Editing a minibinder against the Dr family adhesin structural subunit

The target was the Dr family adhesin structural subunit from Enterobacteriaceae.

Target sequence: MKKKLIAAAVLFMTANMANAATLDNTSSVKADFEVVGGCTVSGTWTGEQVPAAVYQGSAKRVGVLGISLSGCTSQVYFEGTDKNSDGLPQATDPKGNKIIIVPSFNTLNTLVSKDATLNVFYSKNSLNDGDTLSVELVNRDQWNAKAGKHTMTLNVGTYSI

Starting minibinder sequence: MSEKKRKLVEKLAEYWRIEEEDAELFVEVIRESGAKDPESVRKILKERNALTPDRMTDEQIEEMVDLTLEVLN

Computed backbone of the complex, before any changes:
């Protein structure tokens, strides 16, 4: 005979149960903020109009790379995205031939050096905020320059030990 | 310019096929680097040798190390 024997224990729900908290009516706030004063590097290119001819090595300036620094004091670097086996920048002519491009000899004396481990050219001195380094680039080897568009892409950035 | 320095500048200009003014400036780059031993001078010469219009052979590099040390002393 299992009639109705259990009565609910309503009496003990007083103070101890009242300690449970609930979180209700929730909304979200997007709390973005900006950190400023970061170091940035930009590059500019002033290309030459090169007459079609045979040039001796280092005889022809092909352009000037400008490397500008903002928001810090640092040495800067550049590199070719297309490099020969020694890590030197290469331009590509209309027929797909590679032309090795390097800083002029005077630029190597005064403005930049090569890092043989990273295969980049880096500034001998640090630049300050707002400074621009101008790097004259030339053909390294004898070059039979053919008419048409020559392409090269250079990376620029900061150089730290 | 000393006779030893003139010879060094003329040889650099000949072997690398560069202007003598640029070769003379390069000699000052070596002097300012503080290099005083054959290995340090060889390193500087080999690094630049990869970037020049013409390139020295290993024998020419050793000749030029010796000439450079004569100027730096």
């Amino acid at each position: 005979m299992k009639k109705k024997l259990i009565a609910a224990a309503v009496l003990f729900m007083t103070a101890n149960m009242a300690n449970a908290a609930t979180l209700d009516n929730t909304s979200s706030v997007k709390a973005d903020f900006e950190v400023v004063g970061g170091c940035t590097v930009s590059g500019t290119w002033t290309g030459e109009q090169v007459p079609a001819a045979v040039y001796q090595g280092s005889a022809k300036r092909v352009g000037v790379l400008g490397i500008s620094l903002s928001g810090c004091t640092s040495q800067v670097y550049f590199e070719g995205t297309d490099k020969n086996s020694d890590g030197l920048p290469q331009a590509t002519d209309p027929k797909g031939n590679k032309i090795i491009i390097v800083p002029s000899f005077n630029t190597l004396n005064t403005l930049v050096s090569k890092d043989a481990t990273l295969n980049v050219f880096y500034s001998k001195n640090s630049l300050n905020d707002g400074d621009t380094l101008s790097v004259e680039l030339v053909n390294r080897d004898q070059w039979n320059a053919k008419a048409g568009k020559h392409t090269m892409t250079l990376n620029v950035g900061t150089y730290s030990i | 310019m000393s006779e030893k320095k003139r010879k060094l500048v003329e040889k650099l200009a000949e072997y690398w096929r560069i202007e003598e003014e640029d070769a003379e400036l390069f000699v000052e780059v070596i002097r300012e680097s503080g290099a005083k031993d054959p290995e340090s001078v060889r390193k500087i010469l080999k690094e630049r040798n990869a970037l020049t219009p013409d390139r020295m052979t290993d024998e020419q590099i050793e000749e030029m190390v010796d000439l450079t040390l004569e100027v730096l002393n």

Every structure and outcome here was predicted by computer, not measured.

The first step was A50→V in the binder's helix 3, where the alanine's backbone made a hydrogen bond to target R140. The edit greatly strengthened predicted binding, and the variant became the incumbent, the design on which further edits were made. Valine kept the hydrogen bond and showed no new contact, so the contacts did not explain the gain.

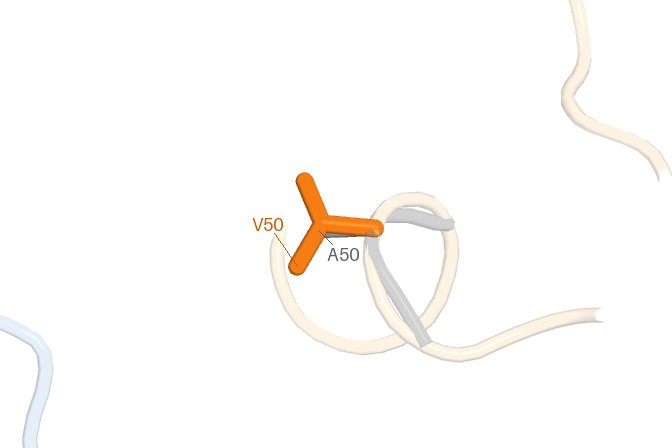
A50→V, with no target residue near enough to draw; close-ups show the old side chain in gray, the new one in orange and target residues in blue. In every panel, a dashed line is a polar contact in that particular model; the text goes by what most predictions agree on, which may be fewer bonds.

Next came R48→Q, also in helix 3. The arginine lay against target F105 and L108 and hydrogen-bonded to N109 and the backbone of L108. For predicted binding, the edit was highly detrimental. Glutamine kept only the F105 contact, and binder D22 lost its backbone hydrogen bond to target N109, although binder V50 now touched target D86. The shorter side chain probably could not reach the arginine's hydrogen-bonding partners.

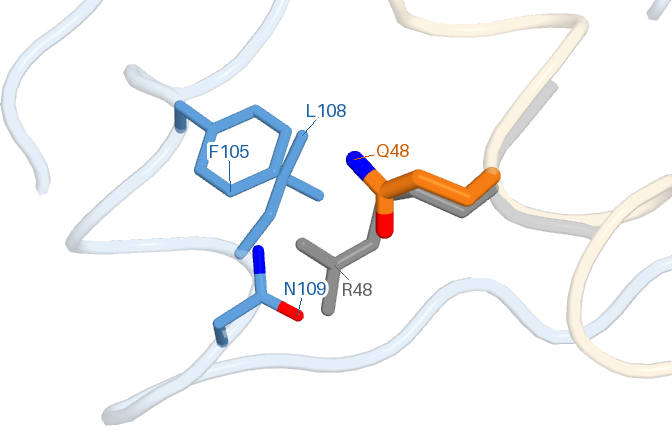
R48→Q beside target F105, L108 and N109.

R48→K put a different positive residue in place of the same arginine, with its contacts to target F105, L108 and N109. Following this edit, the binder was predicted to bind much more weakly, and it could not be placed reliably on the target. Charge alone was apparently not enough. Arginine's flat guanidinium group can donate hydrogen bonds to several partners at long reach, a combination that neither lysine nor glutamine reproduces.

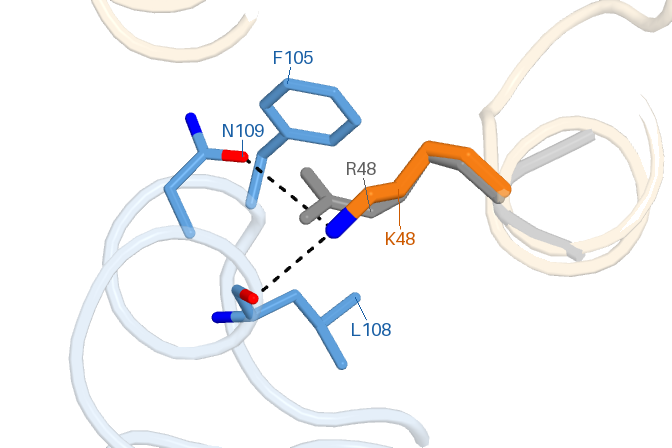
R48→K beside target F105, L108 and N109.

The fourth step was V29→E/R48→Q/P53→I. V29 in helix 2 touched target N109, R48 held target F105, L108 and N109, and P53, in the loop after helix 3, rested on target G57 and S58. The predicted outcome was a large loss of affinity. No dependable bound arrangement emerged. R48→Q had been damaging alone and may have been sufficient here, leaving the effects of the other two edits unknown.

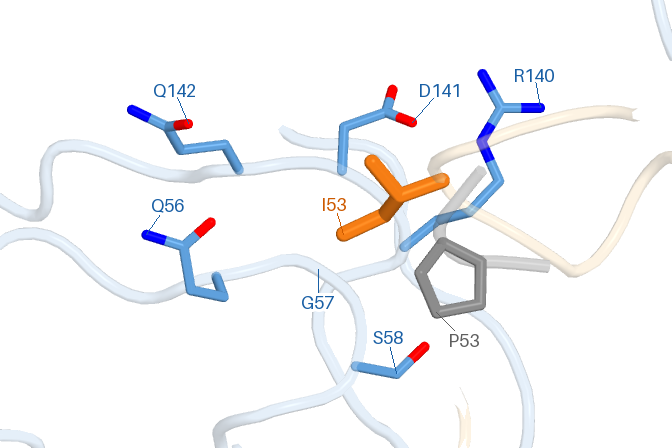
P53→I, with the variant overlaid on the earlier design's pose, near target Q56, G57, S58, R140, D141 and Q142.

P53→G changed only the loop proline that sat against target G57 and S58. In the predictions, this variant seemed to bind more strongly than the incumbent, and it took over, carrying A50→V with it. Glycine merely grazed target R140 and D141, but its neighbours shifted. Binder V50 settled against target D86. Binder R55 gave up a salt bridge with target D141 and left the like charge of target R140, instead lying against target G57 and hydrogen-bonding to its backbone. A more flexible loop may have allowed this rearrangement.

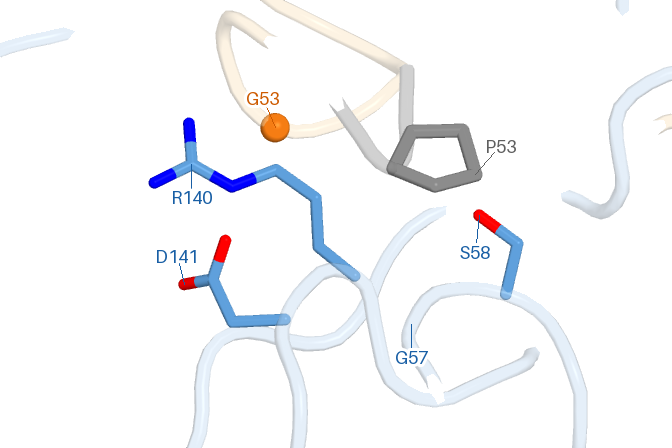
P53→G with target G57, S58, R140 and D141.

The sixth step combined I18→V/R48→Q/R55→K. I18, in the loop between helices 1 and 2, touched target F105, while R48 engaged target F105, L108 and N109, and R55 held target G57. Together the edits sharply weakened predicted binding. V18 and Q48 still met F105, and binder F26 gained a contact with target N109, but both arginines' hydrogen bonds vanished and K55 only brushed the surface. Binder D22 lost its bond to N109, and binder L51 lost contact with target L88. The damage resembled that of R48→Q alone, though the other edits may have contributed.

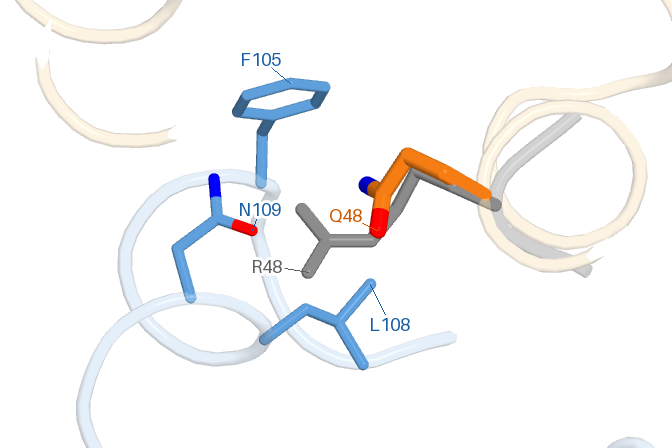
The R48→Q edit of this variant, with target F105, L108 and N109.

E32→D shortened an acidic residue in helix 2 that had no consistent contact with the target. For predicted binding, the edit was neutral, and it was not kept. Aspartate likewise stayed clear of the target and preserved the charge, which probably explained the lack of effect.

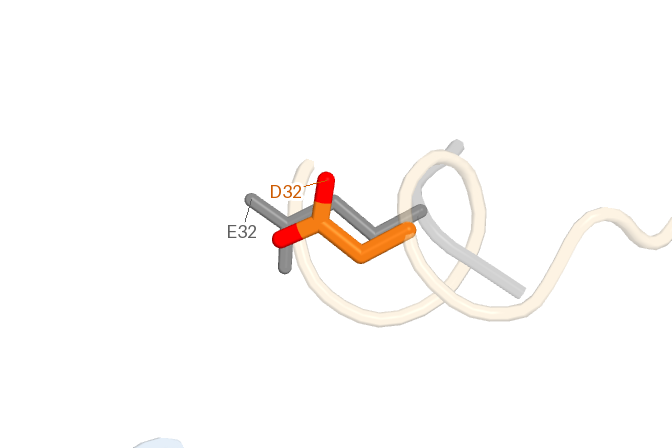
E32→D, with no target residue close enough to show.

Then came I18→V/L51→R/R55→Q. I18 touched target F105, R55 bonded to target G57, and L51 in helix 3 nestled among target L88, L108 and F121. Following these edits, the binder was expected to bind far more weakly, and its position on the target became uncertain. Putting a charged arginine into a hydrophobic patch was a plausible cause, but this step did not separate the three edits.

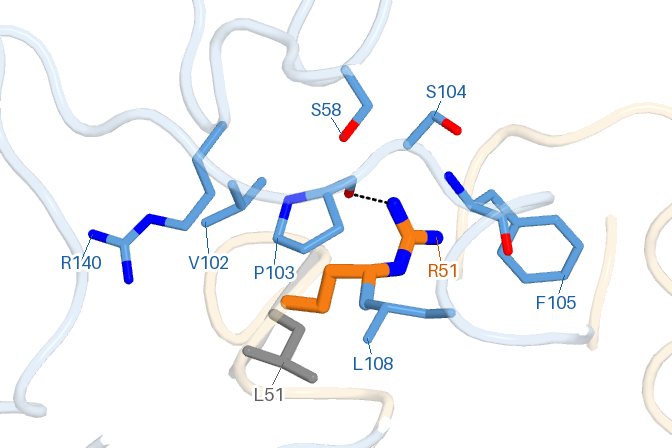
L51→R near target S58, V102, P103, S104, F105, L108 and R140.

N73→Q altered the binder's C-terminal residue, which made no lasting contact with the target. The prediction was essentially no change in affinity, so the incumbent stayed. Glutamine found no steady partner either, as might be expected for a similar amide at the end of the chain.

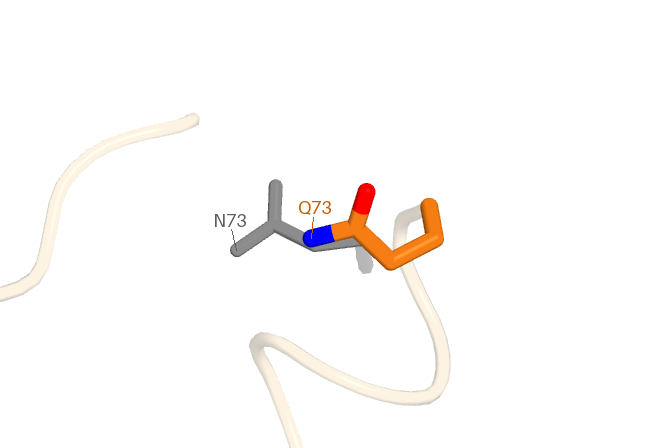
N73→Q, with no target residue within drawing distance.

A23→E placed a longer, acidic side chain in helix 2, where alanine had no regular contact with the target. The modelled variant seemed to bind about as strongly as the incumbent and was not adopted. Glutamate reached target F105 while binder F26 lost touch with that ring, and binder R55 added a hydrogen bond to the backbone of target R140. These gains and losses may have roughly cancelled.

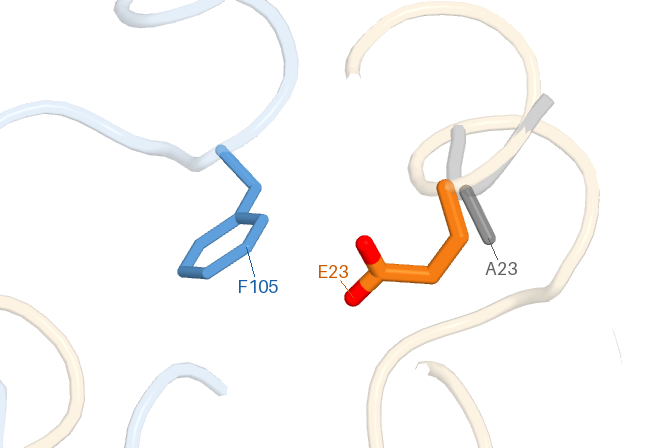
A23→E next to target F105.

The eleventh step was I18→L/V50→T/R55→F. I18 lay against target F105, V50 touched target D86 and bonded through its backbone to target R140, and R55 held target G57. The edits weakened predicted binding. L18 kept its contact, T50 kept the backbone bond but left D86, and F55 rested on G57 without a hydrogen bond. Nearby contacts shifted too: binder L51 traded target L88 for K114, binder D22 left F105, and binder R17 and T52 gained hydrogen bonds to target Q56 and S58, respectively. The new contacts apparently did not make up for the lost ones, though no single edit could be blamed.

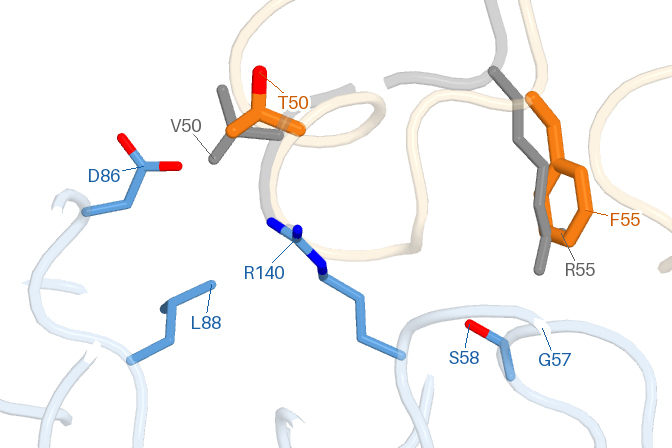
V50→T and R55→F with target G57, S58, D86, L88 and R140.

I18→W/L25→F/R55→A replaced the isoleucine on target F105, the helix 2 leucine on target N109 and the arginine on target G57. For modelled binding, the combination was severely detrimental. It gave no trustworthy complex from which to read contacts. Two larger aromatic side chains might have crowded the target's helix, and alanine could not supply the arginine's side-chain hydrogen bond, but neither explanation was tested alone.

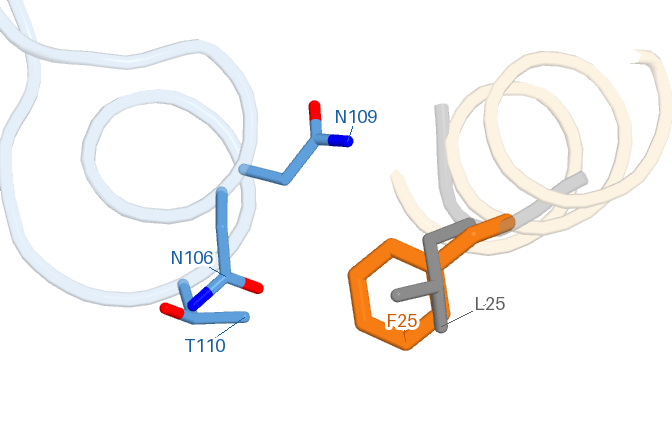
L25→F beside target N106, N109 and T110.

L51→Q changed just the helix 3 leucine that sat among target L88, L108 and F121. Following this edit, the binder was predicted to hold the target much more weakly. Glutamine made only glancing contact with target V102, L108, K114 and R140. This patch appeared to need a nonpolar side chain, a reading that also fitted the earlier variant containing L51→R.

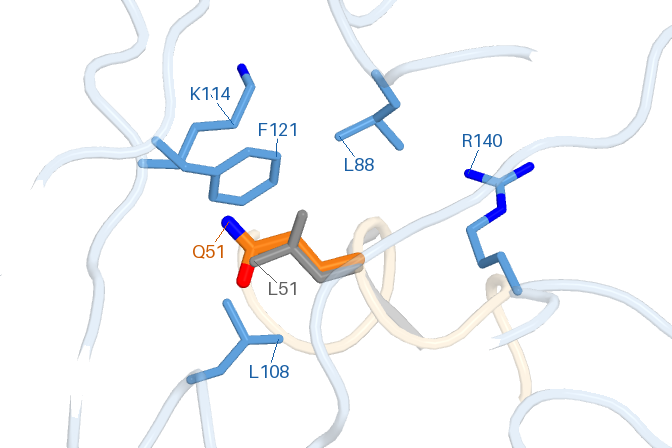
L51→Q among target L88, L108, K114, F121 and R140.

D22→V/F26→Y/T52→W edited three residues that touched target F105, the first two from helix 2 and the third from helix 3. The backbone of D22 also bonded to target N109. The computed outcome was a steep loss of affinity, with no convincing placement of the binder. Added bulk around F105 may have disrupted the fit, although the edits' separate effects could not be told apart.

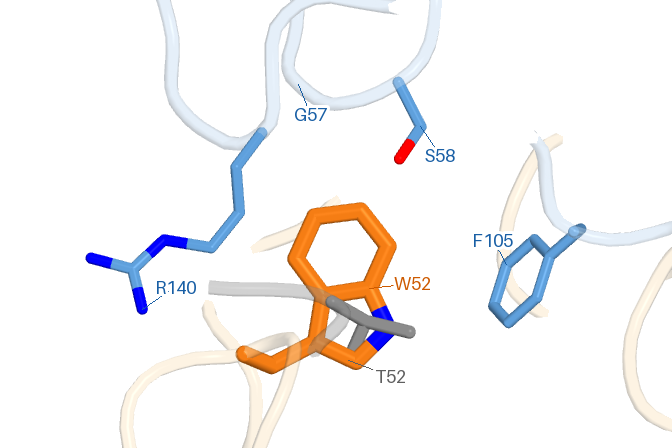
T52→W with target G57, S58, F105 and R140.

The next step was I18→A/A23→E/E32→D. Loop residue I18 touched target F105, while the two helix 2 residues had no steady partner on the target. This variant seemed, by prediction, to bind more strongly than the incumbent, and all three edits were carried forward. A18 still touched F105, and E23 and D32 made no stable target contact. Binder W16, F26 and R48 all lost their packing against F105, so the contacts offered no clear reason for the gain. A23→E and E32→D had each been neutral, which hinted at a role for the smaller residue at position 18, but I18→A was not tried alone and the edits may have acted together.

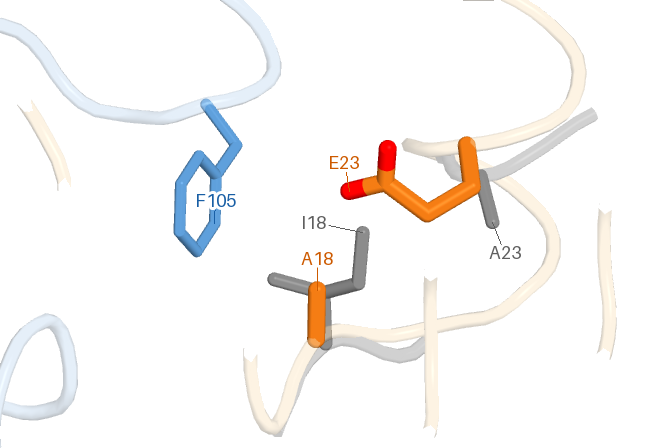
I18→A and A23→E with target F105.

T52→W was then made alone on the new incumbent, replacing the helix 3 threonine that lay against target F105. The edit drastically weakened predicted binding and was dropped. The binder had no well-defined position on the target, just as in the earlier variant containing this edit. Tryptophan was probably too large for the space that threonine occupied.

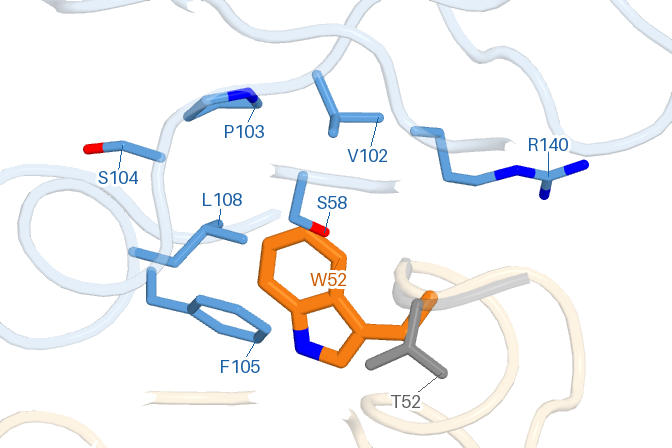
T52→W near target S58, V102, P103, S104, F105, L108 and R140.

The best design overall carried I18→A/A23→E/E32→D/A50→V/P53→G. It was predicted to bind far better than the starting design, and its interface was modelled with confidence.

Final sequence: MSEKKRKLVEKLAEYWRAEEEDEELFVEVIRDSGAKDPESVRKILKERNVLTGDRMTDEQIEEMVDLTLEVLN

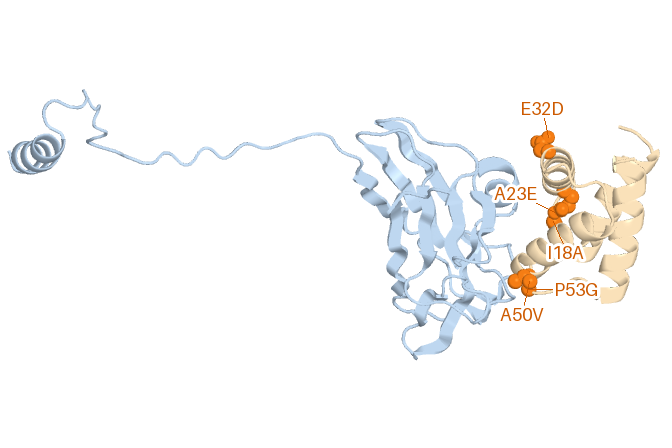
The whole final complex, with the target in pale blue, the binder in pale orange and the side chains that differ from the start as orange spheres.

Against this target, the predictions favored a binder gripping the helical stretch at target F105, L108 and N109. Two binder positions stood out: arginine at 48, hydrogen-bonding to target N109 and the L108 backbone, and hydrophobic leucine at 51, against target L88, L108 and F121. Around them, modestly sized binder residues A18, D22 and T52 met target F105, while binder L25, V29 and the D22 backbone met target N109. Beside the target's loops, the predictions preferred valine over alanine at binder position 50 and glycine over proline at 53. Binder R55 ended up against target G57, bonded to S58 and the R140 backbone, though it was never edited alone. Conservative edits at binder positions 32 and 73 made little difference by themselves. The clearest things to avoid, by these predictions, were lysine or glutamine at 48, a polar side chain at 51 and the bulk of tryptophan at 52.